Scientist: The target is alpha-L-fucosidase 2 from Sphingomonas, possibly just one domain: MFDSHPSFQIDGNFGGTAGITEMLVLNRGELVDLLPALPAAWPNGSITGVRLRGGAEIDMIWRDGKLYSLQLRSVVGGSWILRHQQKEWRVTLSPISIYRF

The starting antibody Fv, numbered sequentially along each chain: VH: EVQLQESGPSLVKPSQTLSLTCSVTGDSVTRNSWSWIRKFPGNKLEYMGYILAEGETRYHPSLKSRISITRDTSKNQYYLQLNSVTTEDTATYYCARMYPDYWGQGTSVTVSS VL: DIVLTQSPATLSVTPGDSVSLSCRASQSAENNLHWYQQKSHESPRLLIKYISTLVSGIPSRFSGSGSGTDFTLSINSVETEDFGMYFCQQDFFFPYTFGGGTKLEIK

Predicted starting complex, target first:
Amino acid sequence: MFDSHPSFQIDGNFGGTAGITEMLVLNRGELVDLLPALPAAWPNGSITGVRLRGGAEIDMIWRDGKLYSLQLRSVVGGSWILRHQQKEWRVTLSPISIYRF
Amino acid sequence: EVQLQESGPSLVKPSQTLSLTCSVTGDSVTRNSWSWIRKFPGNKLEYMGYILAEGETRYHPSLKSRISITRDTSKNQYYLQLNSVTTEDTATYYCARMYPDYWGQGTSVTVSS
Amino acid sequence: DIVLTQSPATLSVTPGDSVSLSCRASQSAENNLHWYQQKSHESPRLLIKYISTLVSGIPSRFSGSGSGTDFTLSINSVETEDFGMYFCQQDFFFPYTFGGGTKLEIK
């Protein structure tokens, strides 16, 4: 009897794992694709400390293969478009601020 | 100050391609993201799609087979191409900076025989 | 698609009246709801972004409120320059959508 599903967890600053990170968070300029290639084997999990272009970091949690929550932190400020499936929204941060979804 | 100006034909025949130009001054088409929006008779607005600073595009699903948004960085312009138009494409077409916070003045396009 | 339903379709008022315009979303737009004004023969003008943030240069008689699915634009003491169309717009869920508009007209 299997009573639980293991949670996948990774530090986004983990060197040499760019391919795995890009399956979970893919940043191209201002666009941030969330869970663009999430494996079915990892229905639940989290990733922390993913660096974005423009000087921000993102932490993300997913559940049942879907975006559950995220935190975007920026020292210098900036603007990004977060996308997951049909959810697609712009986030603009002042310097030294945090966005939470 | 950011300014946008649409240009193109005011009359297009059915089944032809509608081609519009947005000329941008006071900003760069590669620095920000840019959109096309149209207003139908009866005041209905439709967000047609966008082109990001990096060049990625996304289109309204109902238009995806007919629409193309492109740009020319040397001219600081971006473009709308809408293929196979019908009278239902009759509208005022606006270019806008993506937010959208700056809009062009709009150009009226009639699709008619 | 998130459908934005604006009510009333037309609002007839006398200058000096205070009014509220409603926008209701078919599903949560989170904080990604914005308001535009469009006067006759003009382009839309952004008034309020992210529910309640007044855009620079917009008179303080305009305000916005709401959350999730129910949003309100309020105009305290309508002035003659305020007559025209008002649209809500969401940019949370693609395709981005506009409401059908409320026409604010003189009684």
């Amino acid at each position: 009897m299997f009573d639980s599903h293991p949670s996948f967890q990774i530090d986004g600053n983990f060197g040499g794992t760019a391919g795995i990170t890009e399956m979970l968070v893919l940043n191209r300029g201002e666009l941030v694709d969330l869970l663009p290639a999430l494996p079915a084997a990892w229905p639940n999990g989290s990733i922390t400390g993913v660096r974005l272009r423009g000087g921000a970091e993102i932490d993300m949690i997913w559940r049942d293969g879907k975006l559950y929550s995220l935190q975007l932190r920026s020292v210098v400020g900036g603007s990004w478009i977060l996308r997951h499936q049909q959810k697609e929204w712009r986030v603009t941060l002042s310097p030294i601020s945090i966005y939470r979804f | 100050e950011v300014q946008l100006q649409e240009s193109g034909p005011s009359l297009v025949k059915p089944s032809q391609t509608l081609s519009l130009t947005c000329s941008v001054t006071g900003d760069s088409v590669t620095r920000n993201s840019w959109s096309w929006i149209r207003k139908f008779p009866g005041n209905k607005l439709e967000y047609m799609g966008y082109i990001l600073a990096e060049g990625e595009t996304r289109y309204h699903p109902s238009l995806k087979s007919r629409i193309s948004i492109t740009r020319d960085t040397s001219k600081n312009q971006y473009y709308l191409q809408l293929n196979s138009v019908t009278t239902e494409d009759t509208a005022t077409y606006y270019c806008a900076r993506m937010y959208p916070d700056y809009w062009g003045q709009g150009t009226s396009v009639t699709v008619s025989s | 698609d998130i459908v934005l339903t604006q009510s009333p379709a037309t609002l007839s008022v006398t200058p000096g009246d205070s009014v509220s315009l409603s926008c209701r979303a078919s599903q949560s737009a989170e904080n990604n709801l914005h308001w535009y004004q469009q006067k006759s023969h003009e382009s839309p003008r952004l008034l309020i972004k992210y529910i309640s943030t007044l855009v620079s240069g917009i008179p303080s008689r305009f305000s916005g409120s709401g959350s999730g699915t129910d949003f309100t634009l309020s105009i305290n003491s309508v002035e003659t320059e305020d007559f025209g169309m008002y649209f809500c717009q969401q940019d949370f869920f693609f395709p981005y959508t506009f409401g059908g508009g409320t026409k604010l007209e003189i009684k």

Colleague: All structures and binding outcomes here are computed, not measured.

Scientist: Round one pairs light E30M with light F94Q. Light Glu30 grazes target Phe101, and light Phe94 makes a backbone hydrogen bond with target Gln86. Tighter or looser?

Colleague: Much looser, by prediction. No reliable pose emerges, so neither edit can be singled out.

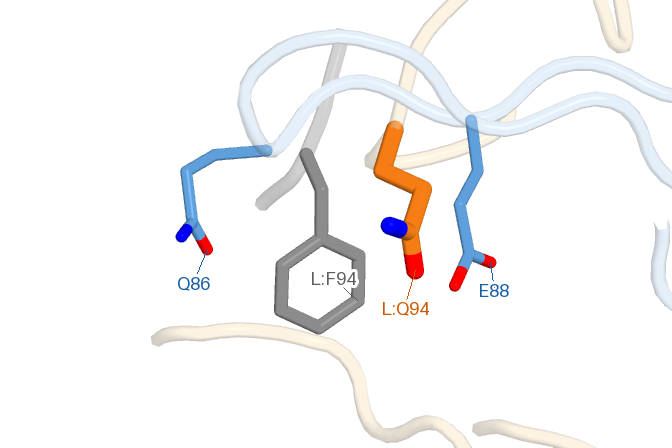
Light F94Q near target Gln86 and Glu88, with the old side chain gray, the new one orange and target residues blue. In every panel, a dashed line is a polar contact in that particular model; the text counts only contacts that most of the models share.

Scientist: Light Asn32 brushes target Trp89 and Arg90. Light Phe92 lies against target Lys87, Trp89 and Phe101, its backbone bonded to Glu88. Would light N32Q with F92A hurt binding?

Colleague: Yes, it's predicted to hurt badly. The placement is uncertain, but alanine plausibly leaves that largely aromatic patch uncovered.

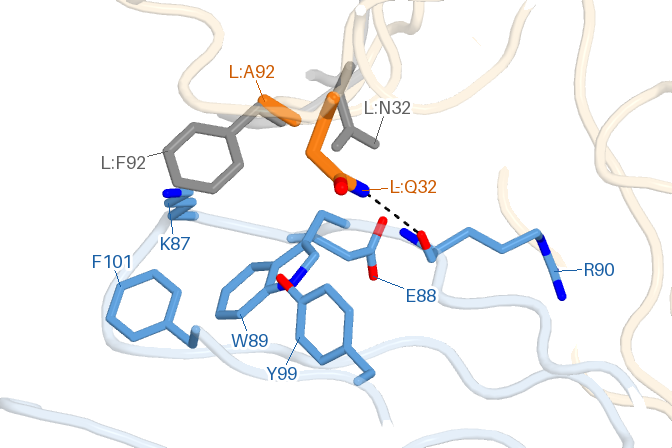
Light F92A and N32Q near target Lys87, Trp89, Arg90 and Phe101.

Scientist: Heavy Glu54 sits near target Glu30, a like charge, and light Phe93 rests on target Gln86 and Lys87. Tell me if heavy E54Y with light F93S compromises binding.

Colleague: Yes, severely, in a prediction that yields no trustworthy complex. Losing the ring's contacts may outweigh any relief of repulsion.

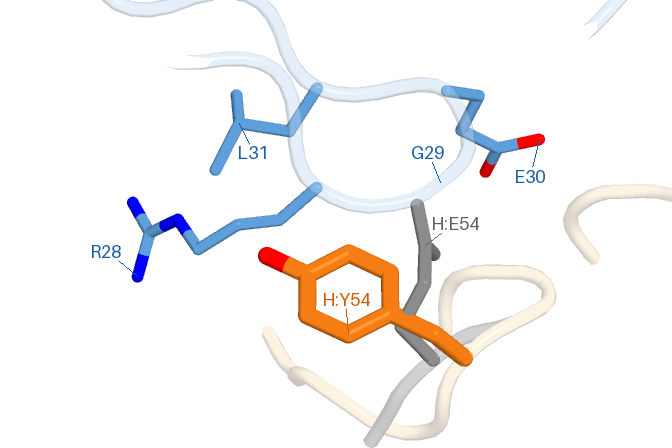
Heavy E54Y near target Arg28, Gly29, Glu30 and Leu31.

Scientist: Heavy Leu52 touches target Leu31, while light Asp91 skims target Glu88 and Trp89. Does heavy L52F with light D91R hurt?

Colleague: Yes, predicted binding falls sharply, with no dependable pose. Both side chains grow, so crowding is one possibility.

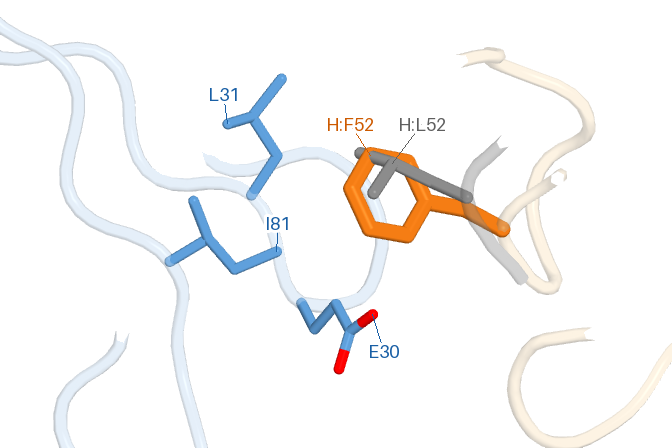
Heavy L52F near target Glu30, Leu31 and Ile81.

Scientist: Heavy Ser33 hydrogen-bonds to target Glu30, and light Phe92 covers target Trp89 and its neighbours. Tighter or looser after heavy S33I with light F92K?

Colleague: Far looser in the model, which can't settle on an arrangement. Isoleucine lacks the hydroxyl, and lysine might be repelled by target Lys87.

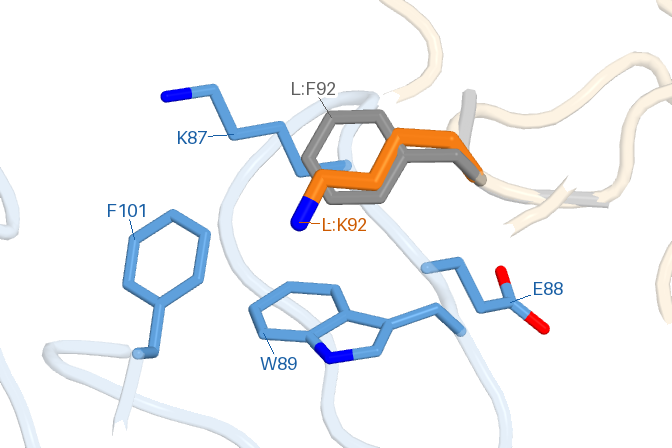
Light F92K, laid onto the earlier pose, near target Lys87, Trp89 and Phe101.

Scientist: Would heavy L52Q with light F93Y hurt? The leucine meets target Leu31, and the phenylalanine meets target Gln86 and Lys87.

Colleague: Yes, a large loss is expected, and the docking is unclear. Both edits add polarity, which may suit these contacts poorly.

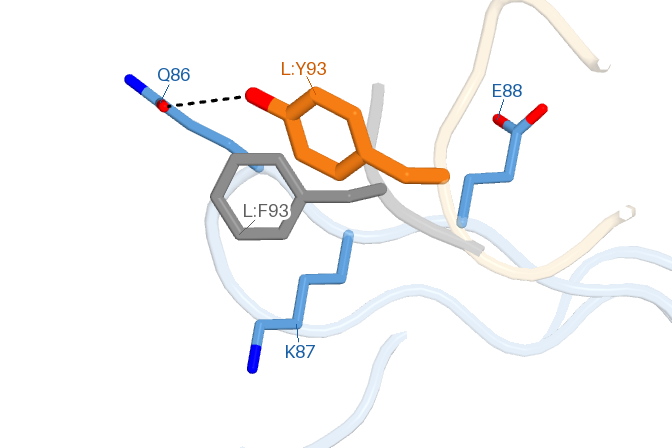
Light F93Y near target Gln86, Lys87 and Glu88.

Scientist: Heavy Tyr99 leans on target Arg90, and light Phe94 has its backbone bond to target Gln86. Tell me if heavy Y99W with light F94T compromises binding.

Colleague: Yes, computed binding is heavily compromised. Without a credible pose, no contact explains why.

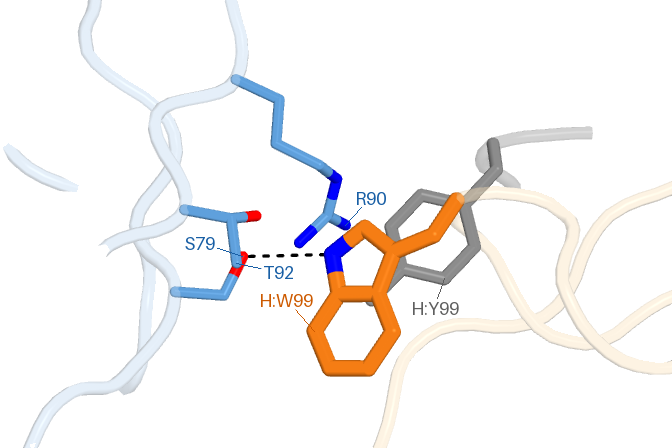
Heavy Y99W near target Ser79, Arg90 and Thr92.

Scientist: Heavy Glu56 forms salt bridges with target Arg28 and Arg83, and light Phe92 sits against target Lys87, Trp89 and Phe101. Does heavy E56M with light F92Y hurt?

Colleague: Yes, greatly, by prediction. The geometry is unresolved, but neutral methionine cannot keep those salt bridges.

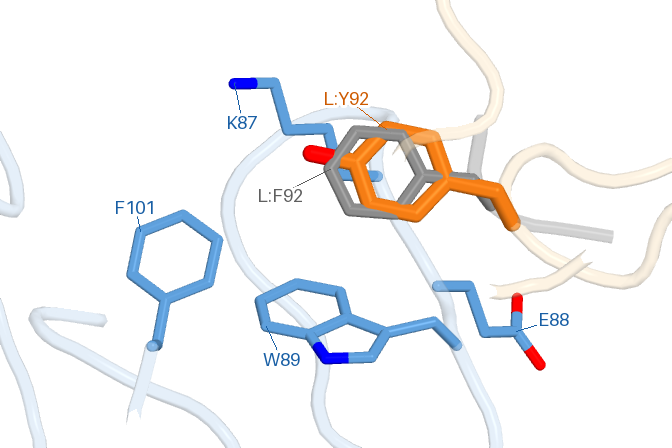
Light F92Y near target Lys87, Glu88, Trp89 and Phe101.

Scientist: Now light F92Y, at that same patch, comes with light Y50N. Light Tyr50 hydrogen-bonds to the backbone of target Arg90. Tighter or looser?

Colleague: Looser, the model says, though less drastically, and the binder shifts. Light Asn50 only grazes target Thr92. Light Tyr92 touches target Trp89 and hydrogen-bonds to target Tyr99 and, backbone to backbone, Arg90. Light Asp91 gains a salt bridge to that arginine, but heavy Arg58 loses its bond to target Gln85. The lost bonds may outweigh the gains, and the starting design remains the running best.

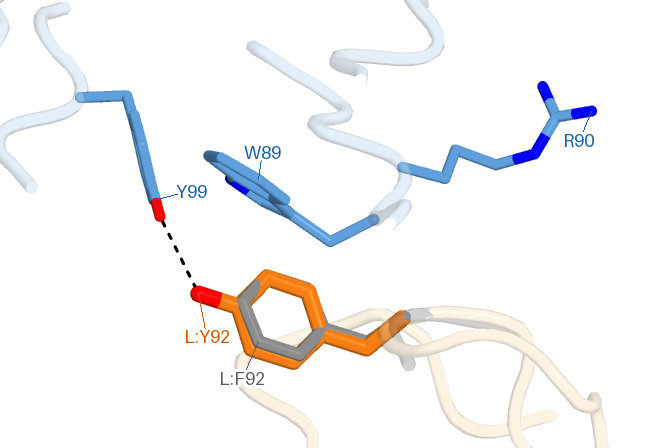
Light F92Y, with the old binder laid onto the new pose, near target Trp89, Arg90 and Tyr99.

Scientist: Heavy Met98 contacts target Ile81, and heavy Tyr99 contacts target Arg90. Would heavy M98F with Y99N hurt?

Colleague: No, it should help, actually, and this becomes the running best. Heavy Phe98 reaches both target residues, while heavy Asn99 only brushes the arginine. Heavy Tyr50 gains a hydrogen bond to target Arg83, and heavy Leu52 meets target Ile81. One ring spanning isoleucine and arginine may make the second unnecessary, though neither edit is tested alone.

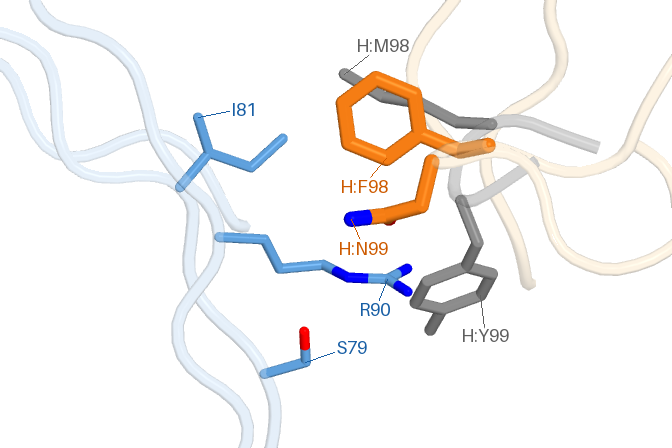
Heavy M98F and Y99N near target Ser79, Ile81 and Arg90.

Scientist: On that design, heavy Tyr50 hydrogen-bonds to target Arg83 and Glu88, and light Phe92 still covers target Trp89. Tell me if heavy Y50F with light F92A compromises binding.

Colleague: Yes, the predicted loss is large, leaving no convincing complex. Removing the hydroxyl and the light-chain ring probably weakens both chains' hold.

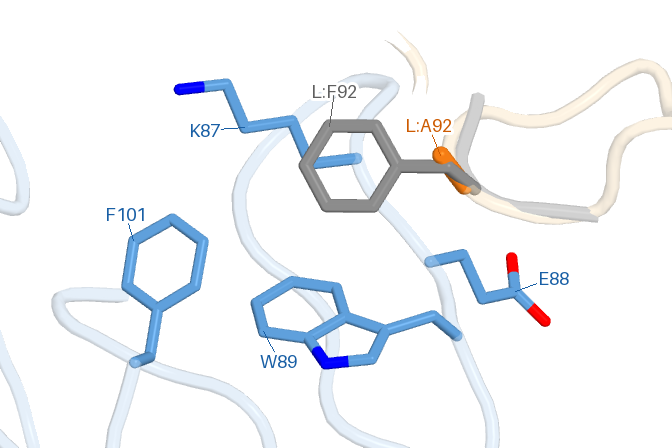
Light F92A, laid onto the earlier pose, near target Lys87, Trp89 and Phe101.

Scientist: Light Tyr96 hydrogen-bonds to the backbone of target Glu88, as light Phe92's backbone does. Does light F92D with Y96N hurt?

Colleague: Yes, modelled binding drops steeply, and the pose is in doubt. Aspartate seems a poor partner for target Trp89 and Phe101, and asparagine may be too short.

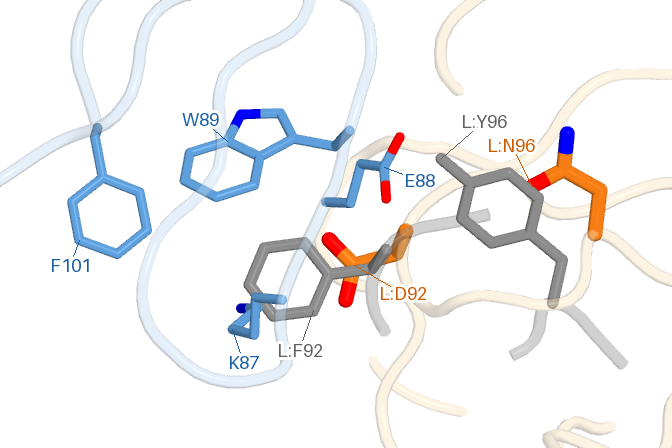
Light F92D and Y96N near target Lys87, Glu88, Trp89 and Phe101.

Scientist: Heavy Glu56 bridges target Arg28 and Arg83, and heavy Phe98 spans target Ile81 and Arg90. Tighter or looser after heavy E56D with F98I?

Colleague: Predicted to be looser. Heavy Asp56 keeps only the Arg28 bridge, and heavy Ile98 scarcely reaches either partner. Both side chains shrink, apparently with nothing to compensate.

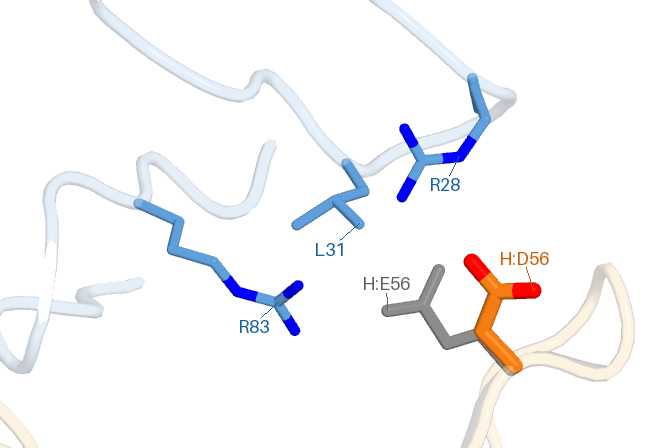
Heavy E56D near target Arg28, Leu31 and Arg83.

Scientist: Would heavy E56Y with light D91N hurt? The glutamate holds those two target arginines, and the aspartate lightly touches target Glu88 and Trp89.

Colleague: Yes, it's expected to hurt a lot. No placement is dependable, but removing two acids plausibly suits this arginine-rich surface poorly.

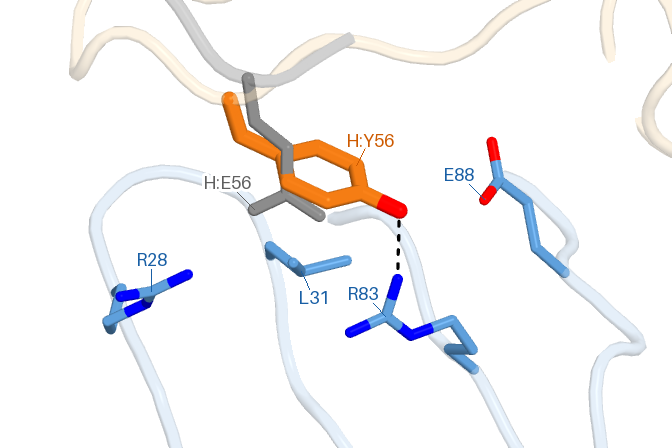
Heavy E56Y near target Arg28, Leu31, Arg83 and Glu88.

Scientist: Heavy Arg58 forms a salt bridge with target Glu88 but sits near target Arg83, which heavy Glu56 bridges along with Arg28. Tell me if heavy E56D with R58S compromises binding.

Colleague: It doesn't; it strengthens predicted binding, giving a new running best. The pose shifts. Heavy Ser58 hydrogen-bonds to target Arg83 and Glu88, while heavy Asp56 keeps the Arg28 bridge and touches target Leu31. Heavy Thr57's backbone bonds to target Arg83, and light Asn32 to target Arg90's backbone, though heavy Ser33 and Tyr50 each lose a hydrogen bond. Serine probably relieves the repulsion between arginines while giving Arg83 a new partner, but it is never tested alone.

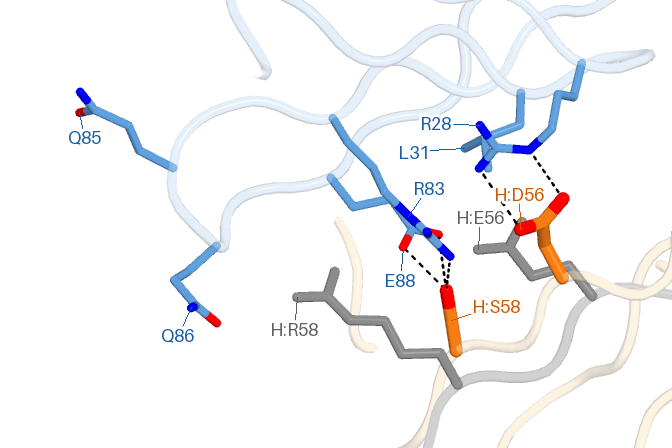
Heavy R58S and E56D near target Arg28, Leu31, Arg83 and Glu88.

Scientist: Which design is best overall?

Colleague: That one, carrying heavy E56D, R58S, M98F and Y99N. It is predicted to bind far better than the start, with moderate confidence in the interface: VH: EVQLQESGPSLVKPSQTLSLTCSVTGDSVTRNSWSWIRKFPGNKLEYMGYILAEGDTSYHPSLKSRISITRDTSKNQYYLQLNSVTTEDTATYYCARFNPDYWGQGTSVTVSS VL: DIVLTQSPATLSVTPGDSVSLSCRASQSAENNLHWYQQKSHESPRLLIKYISTLVSGIPSRFSGSGSGTDFTLSINSVETEDFGMYFCQQDFFFPYTFGGGTKLEIK

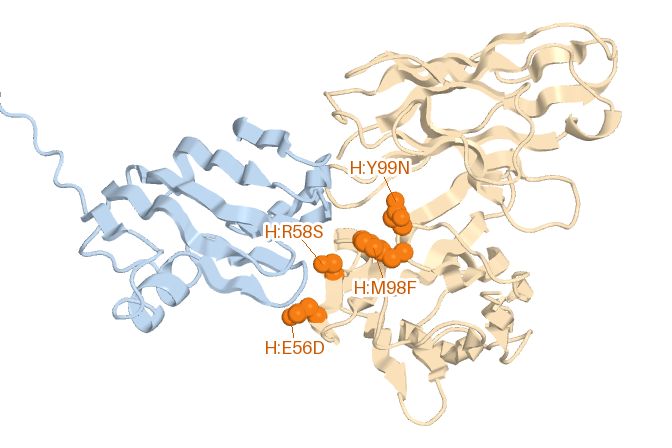
The final complex, with the target pale blue, the binder pale orange and changed side chains as orange spheres.

Scientist: What does this target want from a binder?

Colleague: The predictions favor an acid at heavy 56 facing target Arg28, and a small polar residue at heavy 58 between target Arg83 and Glu88. They favor phenylalanine at heavy 98 across target Ile81 and Arg90, with heavy Tyr50 and Leu52 also against Ile81 and the tyrosine bonding to Glu88.

On the light chain, they favor phenylalanines at 92 to 94 along the target strand from Lys87 to Arg90, making both side-chain contacts and backbone bonds. Light Asp91, Asn32 and Tyr50 supply charge and hydrogen bonds for Arg90.

They argue against neutralizing heavy 56, placing positive charge beside target Arg83, or replacing those aromatic residues. Since every edit comes in a pair, these preferences remain inferences.